# Reshaping a nanobody against a Rhizobium deaminating enzyme

The surface covered by this nanobody was a helical face, a patch of leucine, methionine and alanine rimmed by charged and polar side chains. It belonged to a glycine/D-amino acid oxidase-like deaminating enzyme from Rhizobium, or possibly one domain of it.

Target sequence: MALHLWTKPVTVEARATGGRIRIPSPDRALEYMMNEWPTLEEGQAYKEAKQAMLDAAEGNIDPESARQAFIAALEEGEVYVFDK

Starting nanobody: QVQLVESGGGLVQAGGSLRLSCAASGSIRRILQMGWYRQAPGKQRELVAAILIFGSTNYADSVKGRFTISRDNAKNTVYLQMNSLKPGDTAVYYCNLKLLERLEDYDYWGQGTQVTVSS

A model of the two together, with the target as the first chain:
């Protein structure tokens, strides 16, 4: 497998459709953050999560630490997260 | 500290093809994204195509199916293959490099290369 999958993906609510978006890995999380983030503001947790996604993809932090940073960014952005 | 060198622009007839190249050099560490923007006279600069660090791509609707962005990670070089060119593609094309440094994004821009599509 070319990607580092989280044991437990992060599933978020898509506000525009009411659907769910399954985010299974740091690289997919970074793509979501750069392309689909629901607000224009980038708080501290968002900035830290973006760096954490790259660090995890490079093998510099453990995947669960990256997952938790991403959840923190989602909570800062008021994005609903299923199955934390 | 970062320089972007664009090449491949020029004059081409409608229906033709061009391939743009942009080589990044200098202090380059953590690329988030490379891409191409364009600006025609009297219009705002618009995204044409971008490729993210992990390989996913985004295209403007007006170029989907005709343009392809790709990169060579070893050379920090991004390419734009432009097929089936139309007069409406006439613009200055700018290379963009987005780096992540200490939690902040930094954008670098090339000088631009003219693409002119004649009917």
């Amino acid at each position: 497998m070319a990607l580092h999958l989280w044991t437990k993906p992060v599933t978020v609510e898509a506000r525009a459709t009411g659907g769910r978006i399954r985010i299974p890995s740091p690289d997919r999380a970074l793509e979501y953050m750069m392309n689909e983030w629901p607000t224009l503001e980038e708080g501290q947790a968002y900035k830290e999560a973006k760096q954490a996604m790259l660090d995890a993809a490079e093998g510099n932090i453990d995947p669960e630490s990256a997952r938790q940073a991403f959840i923190a960014a989602l909570e800062e952005g008021e994005v609903y997260v299923f199955d934390k | 500290q970062v320089q972007l060198v664009e090449s491949g622009g020029g004059l081409v007839q409608a229906g033709g093809s061009l391939r743009l190249s942009c080589a990044a050099s200098g202090s380059i560490r953590r690329i988030l994204q490379m891409g191409w923007y364009r600006q025609a006279p009297g219009k705002q600069r618009e995204l044409v195509a971008a490729i993210l660090i992990f390989g996913s791509t985004n295209y403007a609707d007006s170029v989907k199916g005709r343009f392809t962005i790709s990169r060579d990670n070893a050379k920090n070089t991004v390419y734009l293959q432009m097929n089936s060119l139309k007069p409406g593609d006439t613009a200055v094309y700018y290379c963009n490099l987005k780096l992540l440094e200490r939690l902040e994004d930094y954008d670098y821009w090339g000088q631009g290369t003219q693409v002119t599509v004649s009917s």

All structures and outcomes here were computed, and none was tested at the bench. Numbering runs sequentially along each chain, without an antibody scheme.

Initially, binder L32 in CDR1, L52 and F54 in CDR2, and L100 in CDR3 covered the hydrophobic patch. At the rim, binder R30 paired with target D55 and E58, and binder E104 and D105 with target K47 and K50. A script made each mutant from the baseline, the best design so far.

## R30N, L32P and L100M

Together, R30N, L32P and L100M came out far behind in the prediction, with no reliable placement on the target. The swaps removed a salt-bridging arginine and altered both leucines lying against target K50 and L54. Proline may also have distorted CDR1.

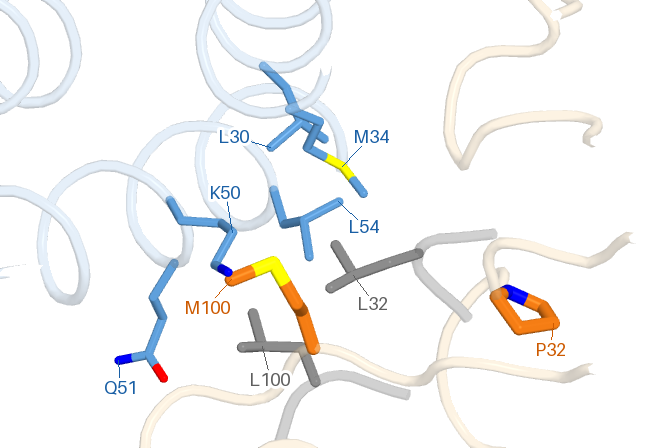
L100M and L32P on the earlier pose near target M34, K50 and L54, with old side chains gray, new ones orange and target residues blue. Only one of the repeated predictions is pictured each time, with dashes for its possible hydrogen bonds; the description keeps to bonds found in a majority of the models.

## R30H, F54H and D105Y

With R30H, F54H and D105Y, predicted binding was sharply reduced, and the docking became uncertain. Binder F54 had covered target D27, L30, L54 and A57. A smaller, more polar ring there, combined with losing charges in two other loops, may have cost too much.

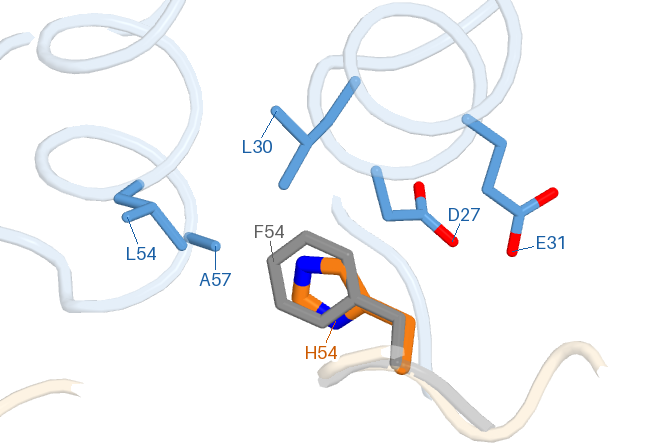
F54H on the earlier pose, beside target D27, L30, L54 and A57.

## I53T, R102D and Y106V

The swaps I53T, R102D and Y106V were predicted to boost binding, and all entered the baseline. Binder I53 had rested on target L54, which threonine only grazed, and neither CDR3 replacement made lasting contact. Binder R30 traded target E58 for a hydrogen bond to Q51. These contacts did not explain the gain or single out a swap.

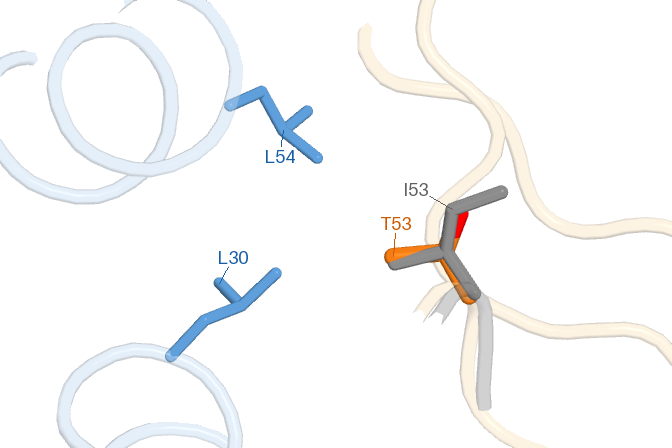
I53T beside target L30 and L54.

## L52V

L52V came out behind this baseline in the prediction. Valine still touched target E31 and M34, though its shorter reach may have filled the space less well. Elsewhere, binder R30 let go of target Q51.

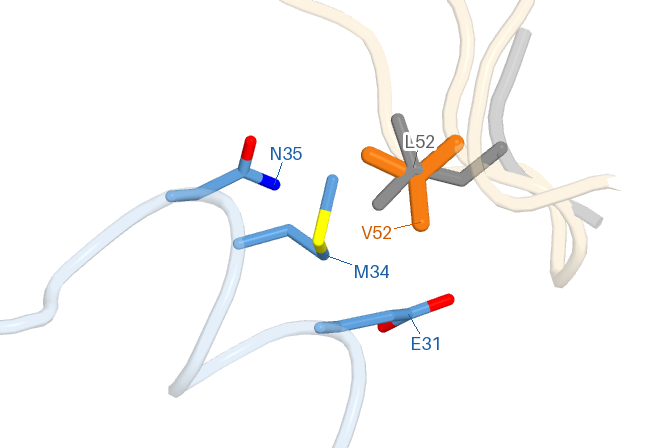
L52V with target E31, M34 and N35.

## N58Y, L103G and D105S

Combining N58Y, L103G and D105S was expected to hurt badly. No dependable complex emerged. In the baseline, binder N58 hydrogen-bonded to target N35, binder L103 lay along target K47, E48 and Q51, and binder D105 paired with target K50, so several supports were disturbed at once.

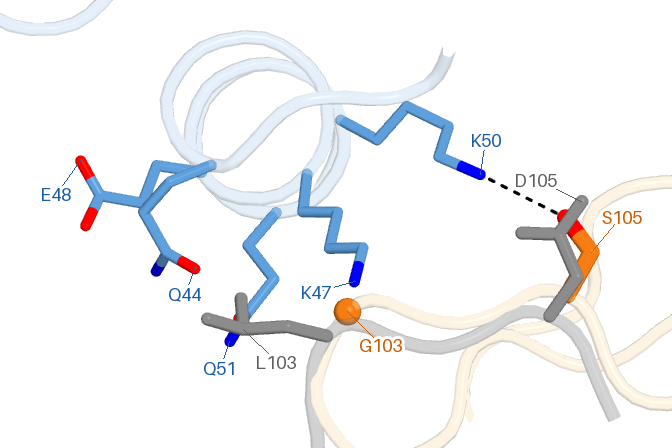
L103G and D105S near target K47, E48, K50 and Q51.

## L52T

L52T was predicted to diminish binding. Threonine hydrogen-bonded to target E31 but gave up leucine's packing against E31 and M34. As with valine, a short, beta-branched side chain seemed a poor fit.

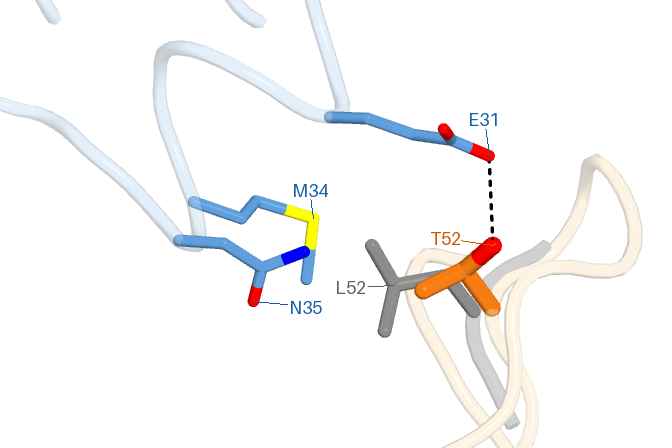
L52T facing target E31, M34 and N35.

## E104W

After E104W in CDR3, predicted binding was reduced. Tryptophan still leaned on target K47 but could not form glutamate's salt bridge. A new hydrogen bond from binder S56 to target E31 apparently did not compensate.

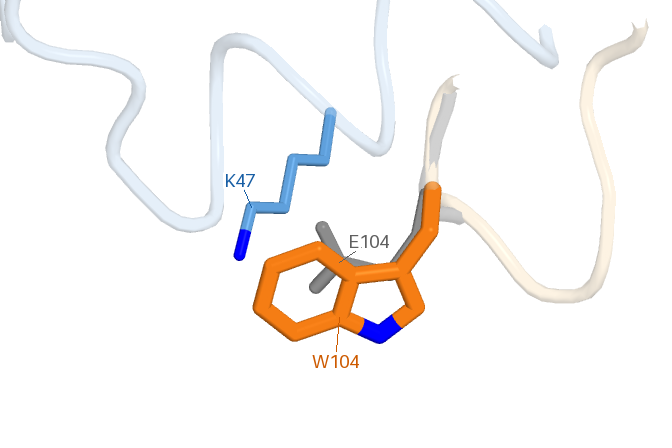
E104W beside target K47.

## L103I

The conservative swap L103I was expected to hurt. Isoleucine kept target K47 and Q51 but lost E48, while binder R30 switched from target Q51 to E58. The side chain's branching probably mattered along this helix.

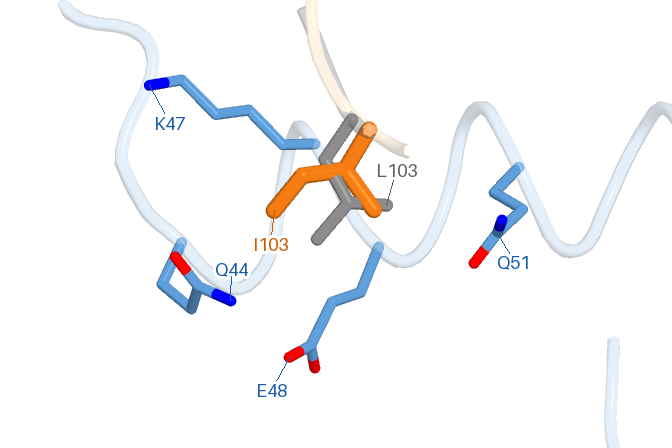
L103I against target K47, E48 and Q51.

## R30L, F54Y and N58S

The mutant carrying R30L, F54Y and N58S fell far behind in the prediction and could not be placed with confidence. Leucine could not reproduce arginine's polar bonds to target Q51 and D55, tyrosine brought a hydroxyl to the hydrophobic patch, and serine may have fallen short of target N35.

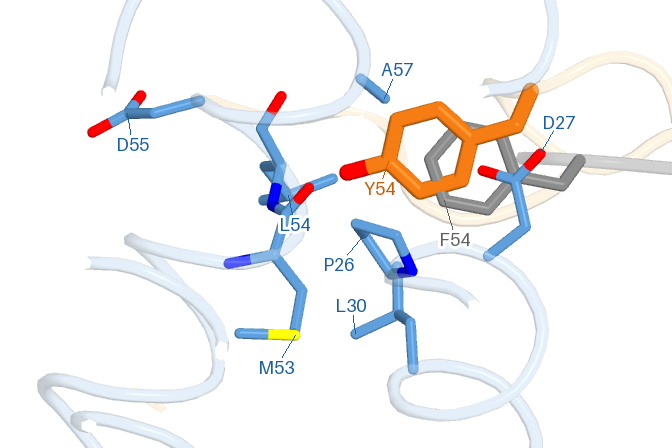
F54Y among target D27, L30, L54 and A57.

## L52V, S56N and L103T

With L52V, S56N and L103T, predicted binding dropped steeply, leaving no trustworthy pose. Valine had already fared worse alone. Enlarging binder S56 beside target E31 and putting a short polar residue against target K47, E48 and Q51 may have compounded that.

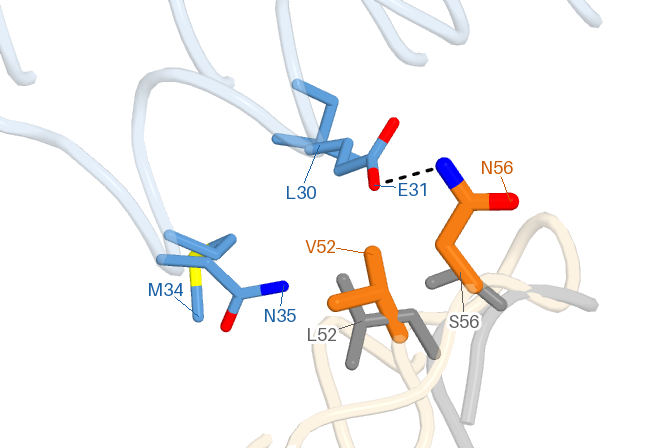
L52V and S56N near target E31, M34 and N35.

## D105W

D105W was predicted to diminish binding greatly. Tryptophan replaced the salt bridge to target K50 with packing on M33, M34 and K50 and a hydrogen bond to Y46. The nanobody shifted, and its L52, L100 and L103 each lost contact with a neighbor. The bulky ring seemed to find room at their expense.

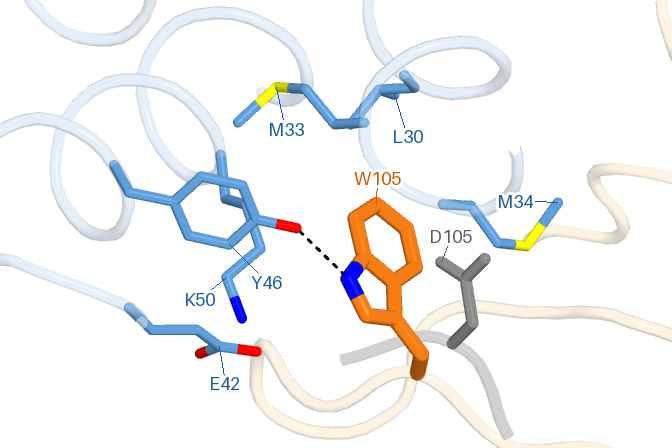
D105W near target M33, M34, Y46 and K50, with the old binder laid onto the new pose.

## K98N, L103Y and E104R

The CDR3 swaps K98N, L103Y and E104R came out far behind in the prediction. Asparagine, like lysine, only brushed target M34, and tyrosine kept leucine's partners. Arginine lost glutamate's hold on target K47, plausibly through charge repulsion, although its share of the loss was not isolated.

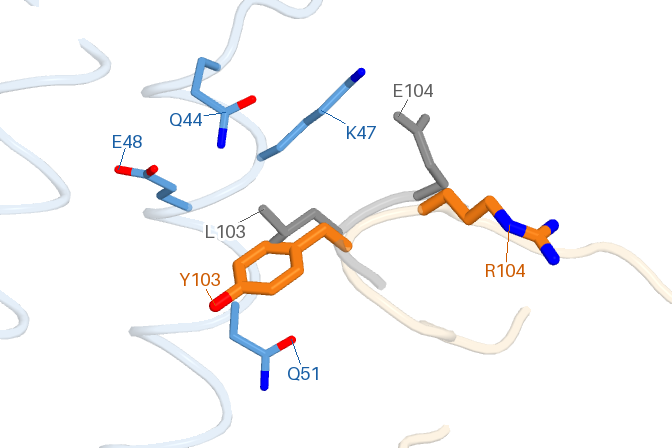
L103Y and E104R with target K47, E48 and Q51.

## L32M, S56D and D105Q

Together, L32M, S56D and D105Q were expected to hurt considerably. Methionine lost target L30, and glutamine gave up the salt bridge to target K50. The new aspartate paired with target R28 and made a backbone hydrogen bond to target D27, but sat close to that residue's negative charge.

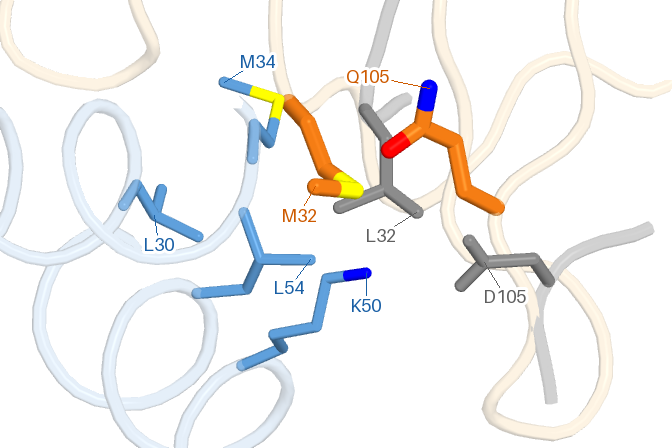
L32M and D105Q beside target L30, M34, K50 and L54.

## L52F, F54W and D105E

Enlarging three side chains through L52F, F54W and D105E left predicted binding much reduced. Phenylalanine kept target E31 and M34, while tryptophan left target L54 and A57 and hydrogen-bonded to E31. Glutamate retained the bridge to target K50 but approached the like-charged E42. The extra bulk may have spoiled the fit.

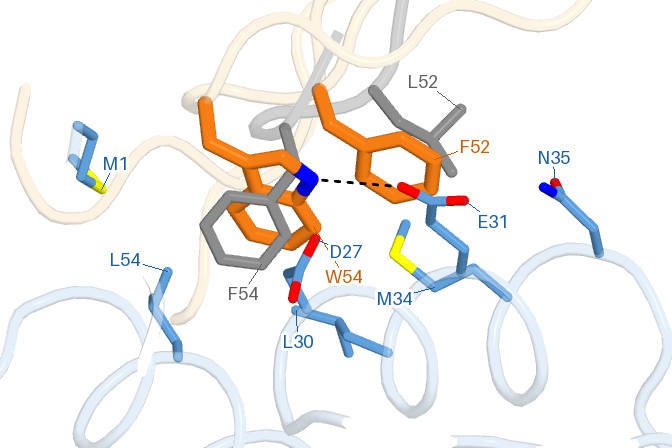
F54W and L52F among target D27, L30, E31, M34 and L54.

## K98F

K98F, near the start of CDR3, was predicted to diminish binding severely, and no convincing arrangement remained. Lysine had scarcely reached target M34, so direct contacts offered little explanation. It may have helped shape the loop.

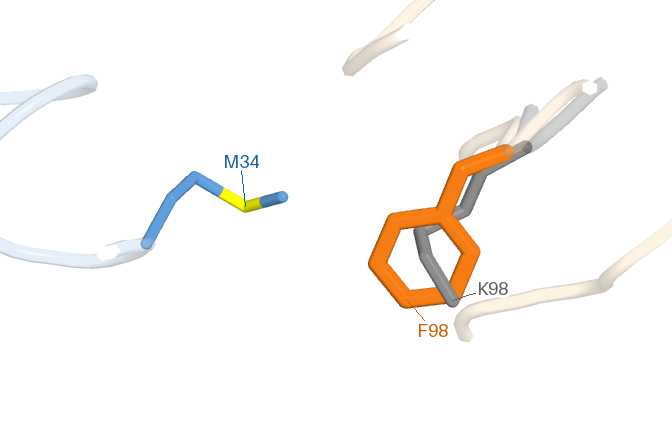
K98F near target M34.

## F54Y, S56T and L103F

The combination F54Y, S56T and L103F came out behind in the prediction. Tyrosine hydrogen-bonded to the backbone of target M53 and A57, threonine bonded to target E31, and phenylalanine kept leucine's partners. However, tyrosine left target L54 and binder L32 left target L30, suggesting that the polar gains did not repay the lost hydrophobic contact.

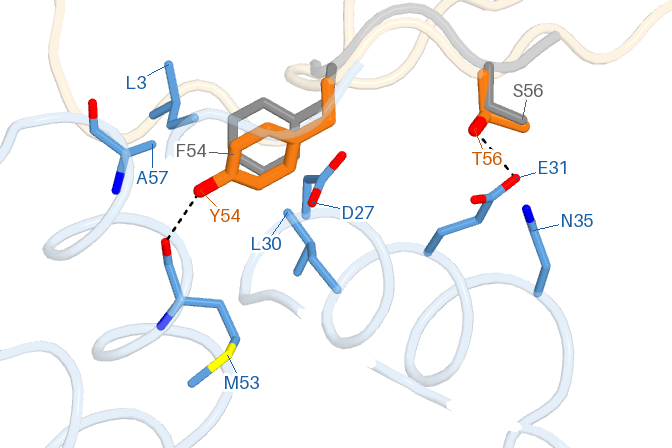
F54Y and S56T with target L30, E31, M53 and A57.

## L32Q

With L32Q, predicted binding was essentially unchanged, and the baseline kept leucine. Glutamine exchanged packing on target L30, M34, K50 and L54 for a hydrogen bond to K50, while the backbone of binder R30 bonded to target E58. The trade appeared roughly even.

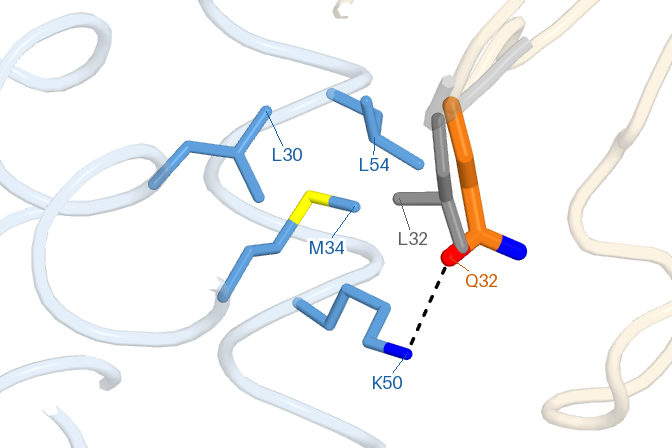
L32Q facing target L30, M34, K50 and L54.

## L32F, N58S and L100K

The swaps L32F, N58S and L100K were expected to hurt greatly, and the binding mode was unresolved. Lysine put a positive charge where leucine had lain against target K50, Q51 and L54. Phenylalanine may have crowded the patch, and serine may have missed target N35.

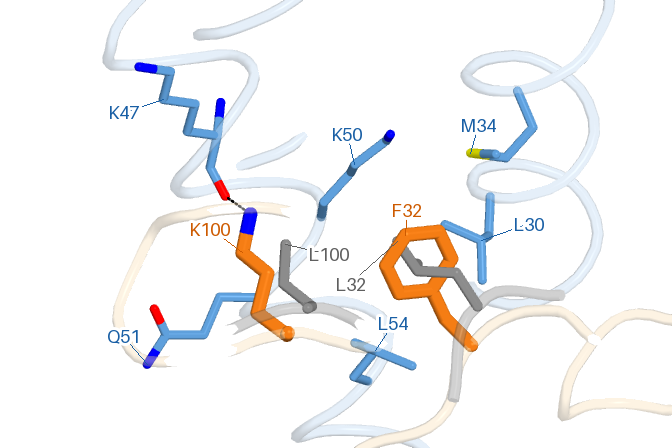
L32F and L100K near target M34, K50, Q51 and L54.

## R30N

On its own, R30N came out ahead in the prediction and joined the baseline. Asparagine stayed against target L54 but gave up arginine's hydrogen bond to Q51 and salt bridge to D55, so the contacts did not account for the improvement. The result suggested that L32P, L100M or both had undermined the first mutant, although the background differed.

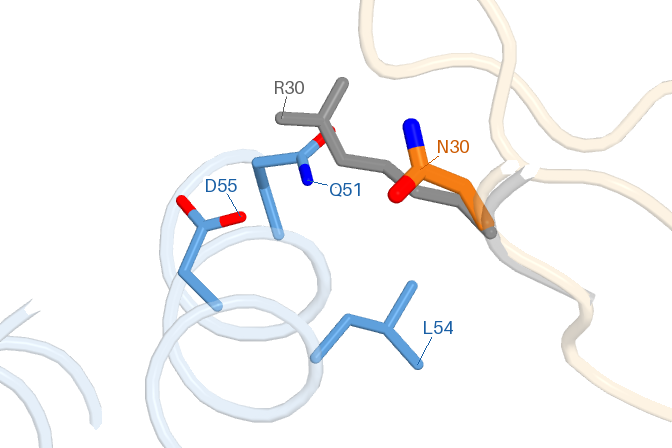
R30N beside target Q51, L54 and D55.

## The design with R30N, I53T, R102D and Y106V

The best design carried these four swaps. It came out far ahead of the starting nanobody in the prediction, with a confidently modelled interface.

Final sequence: QVQLVESGGGLVQAGGSLRLSCAASGSIRNILQMGWYRQAPGKQRELVAAILTFGSTNYADSVKGRFTISRDNAKNTVYLQMNSLKPGDTAVYYCNLKLLEDLEDVDYWGQGTQVTVSS

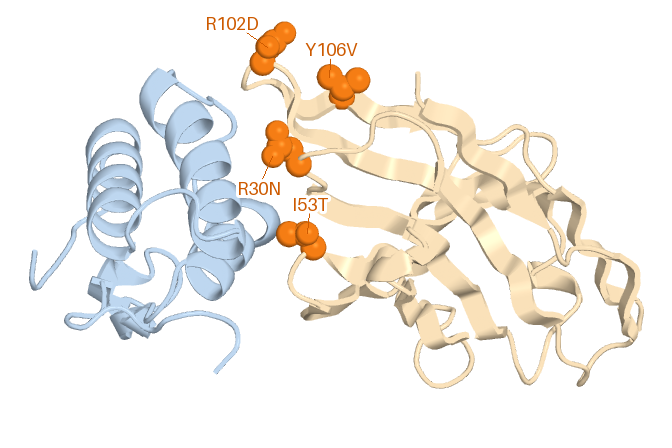
The whole final complex, with the target pale blue, the binder pale orange and the changed side chains as orange spheres.

## What this target wants from a binder

The predictions favored closely fitted hydrophobic side chains: binder L52 on target E31 and M34, binder F54 on target D27, L30 and A57, and binder L100 and L103 along the target helix from K47 to L54. The case for binder F54 and L100 was less direct, since neither was swapped alone. Binder position 32 accepted leucine or glutamine.

At the rim, they favored acidic binder E104 and D105 opposite target K47 and K50, and retained binder N58 against target N35. Binder position 30 did better with asparagine than with a salt-bridging arginine.

The swaps to avoid in the binder were short beta-branched residues at 52, isoleucine at 103, phenylalanine at 98 and tryptophan in place of either acid. Extra hydrogen bonds brought no predicted gain where they displaced packing on the hydrophobic patch.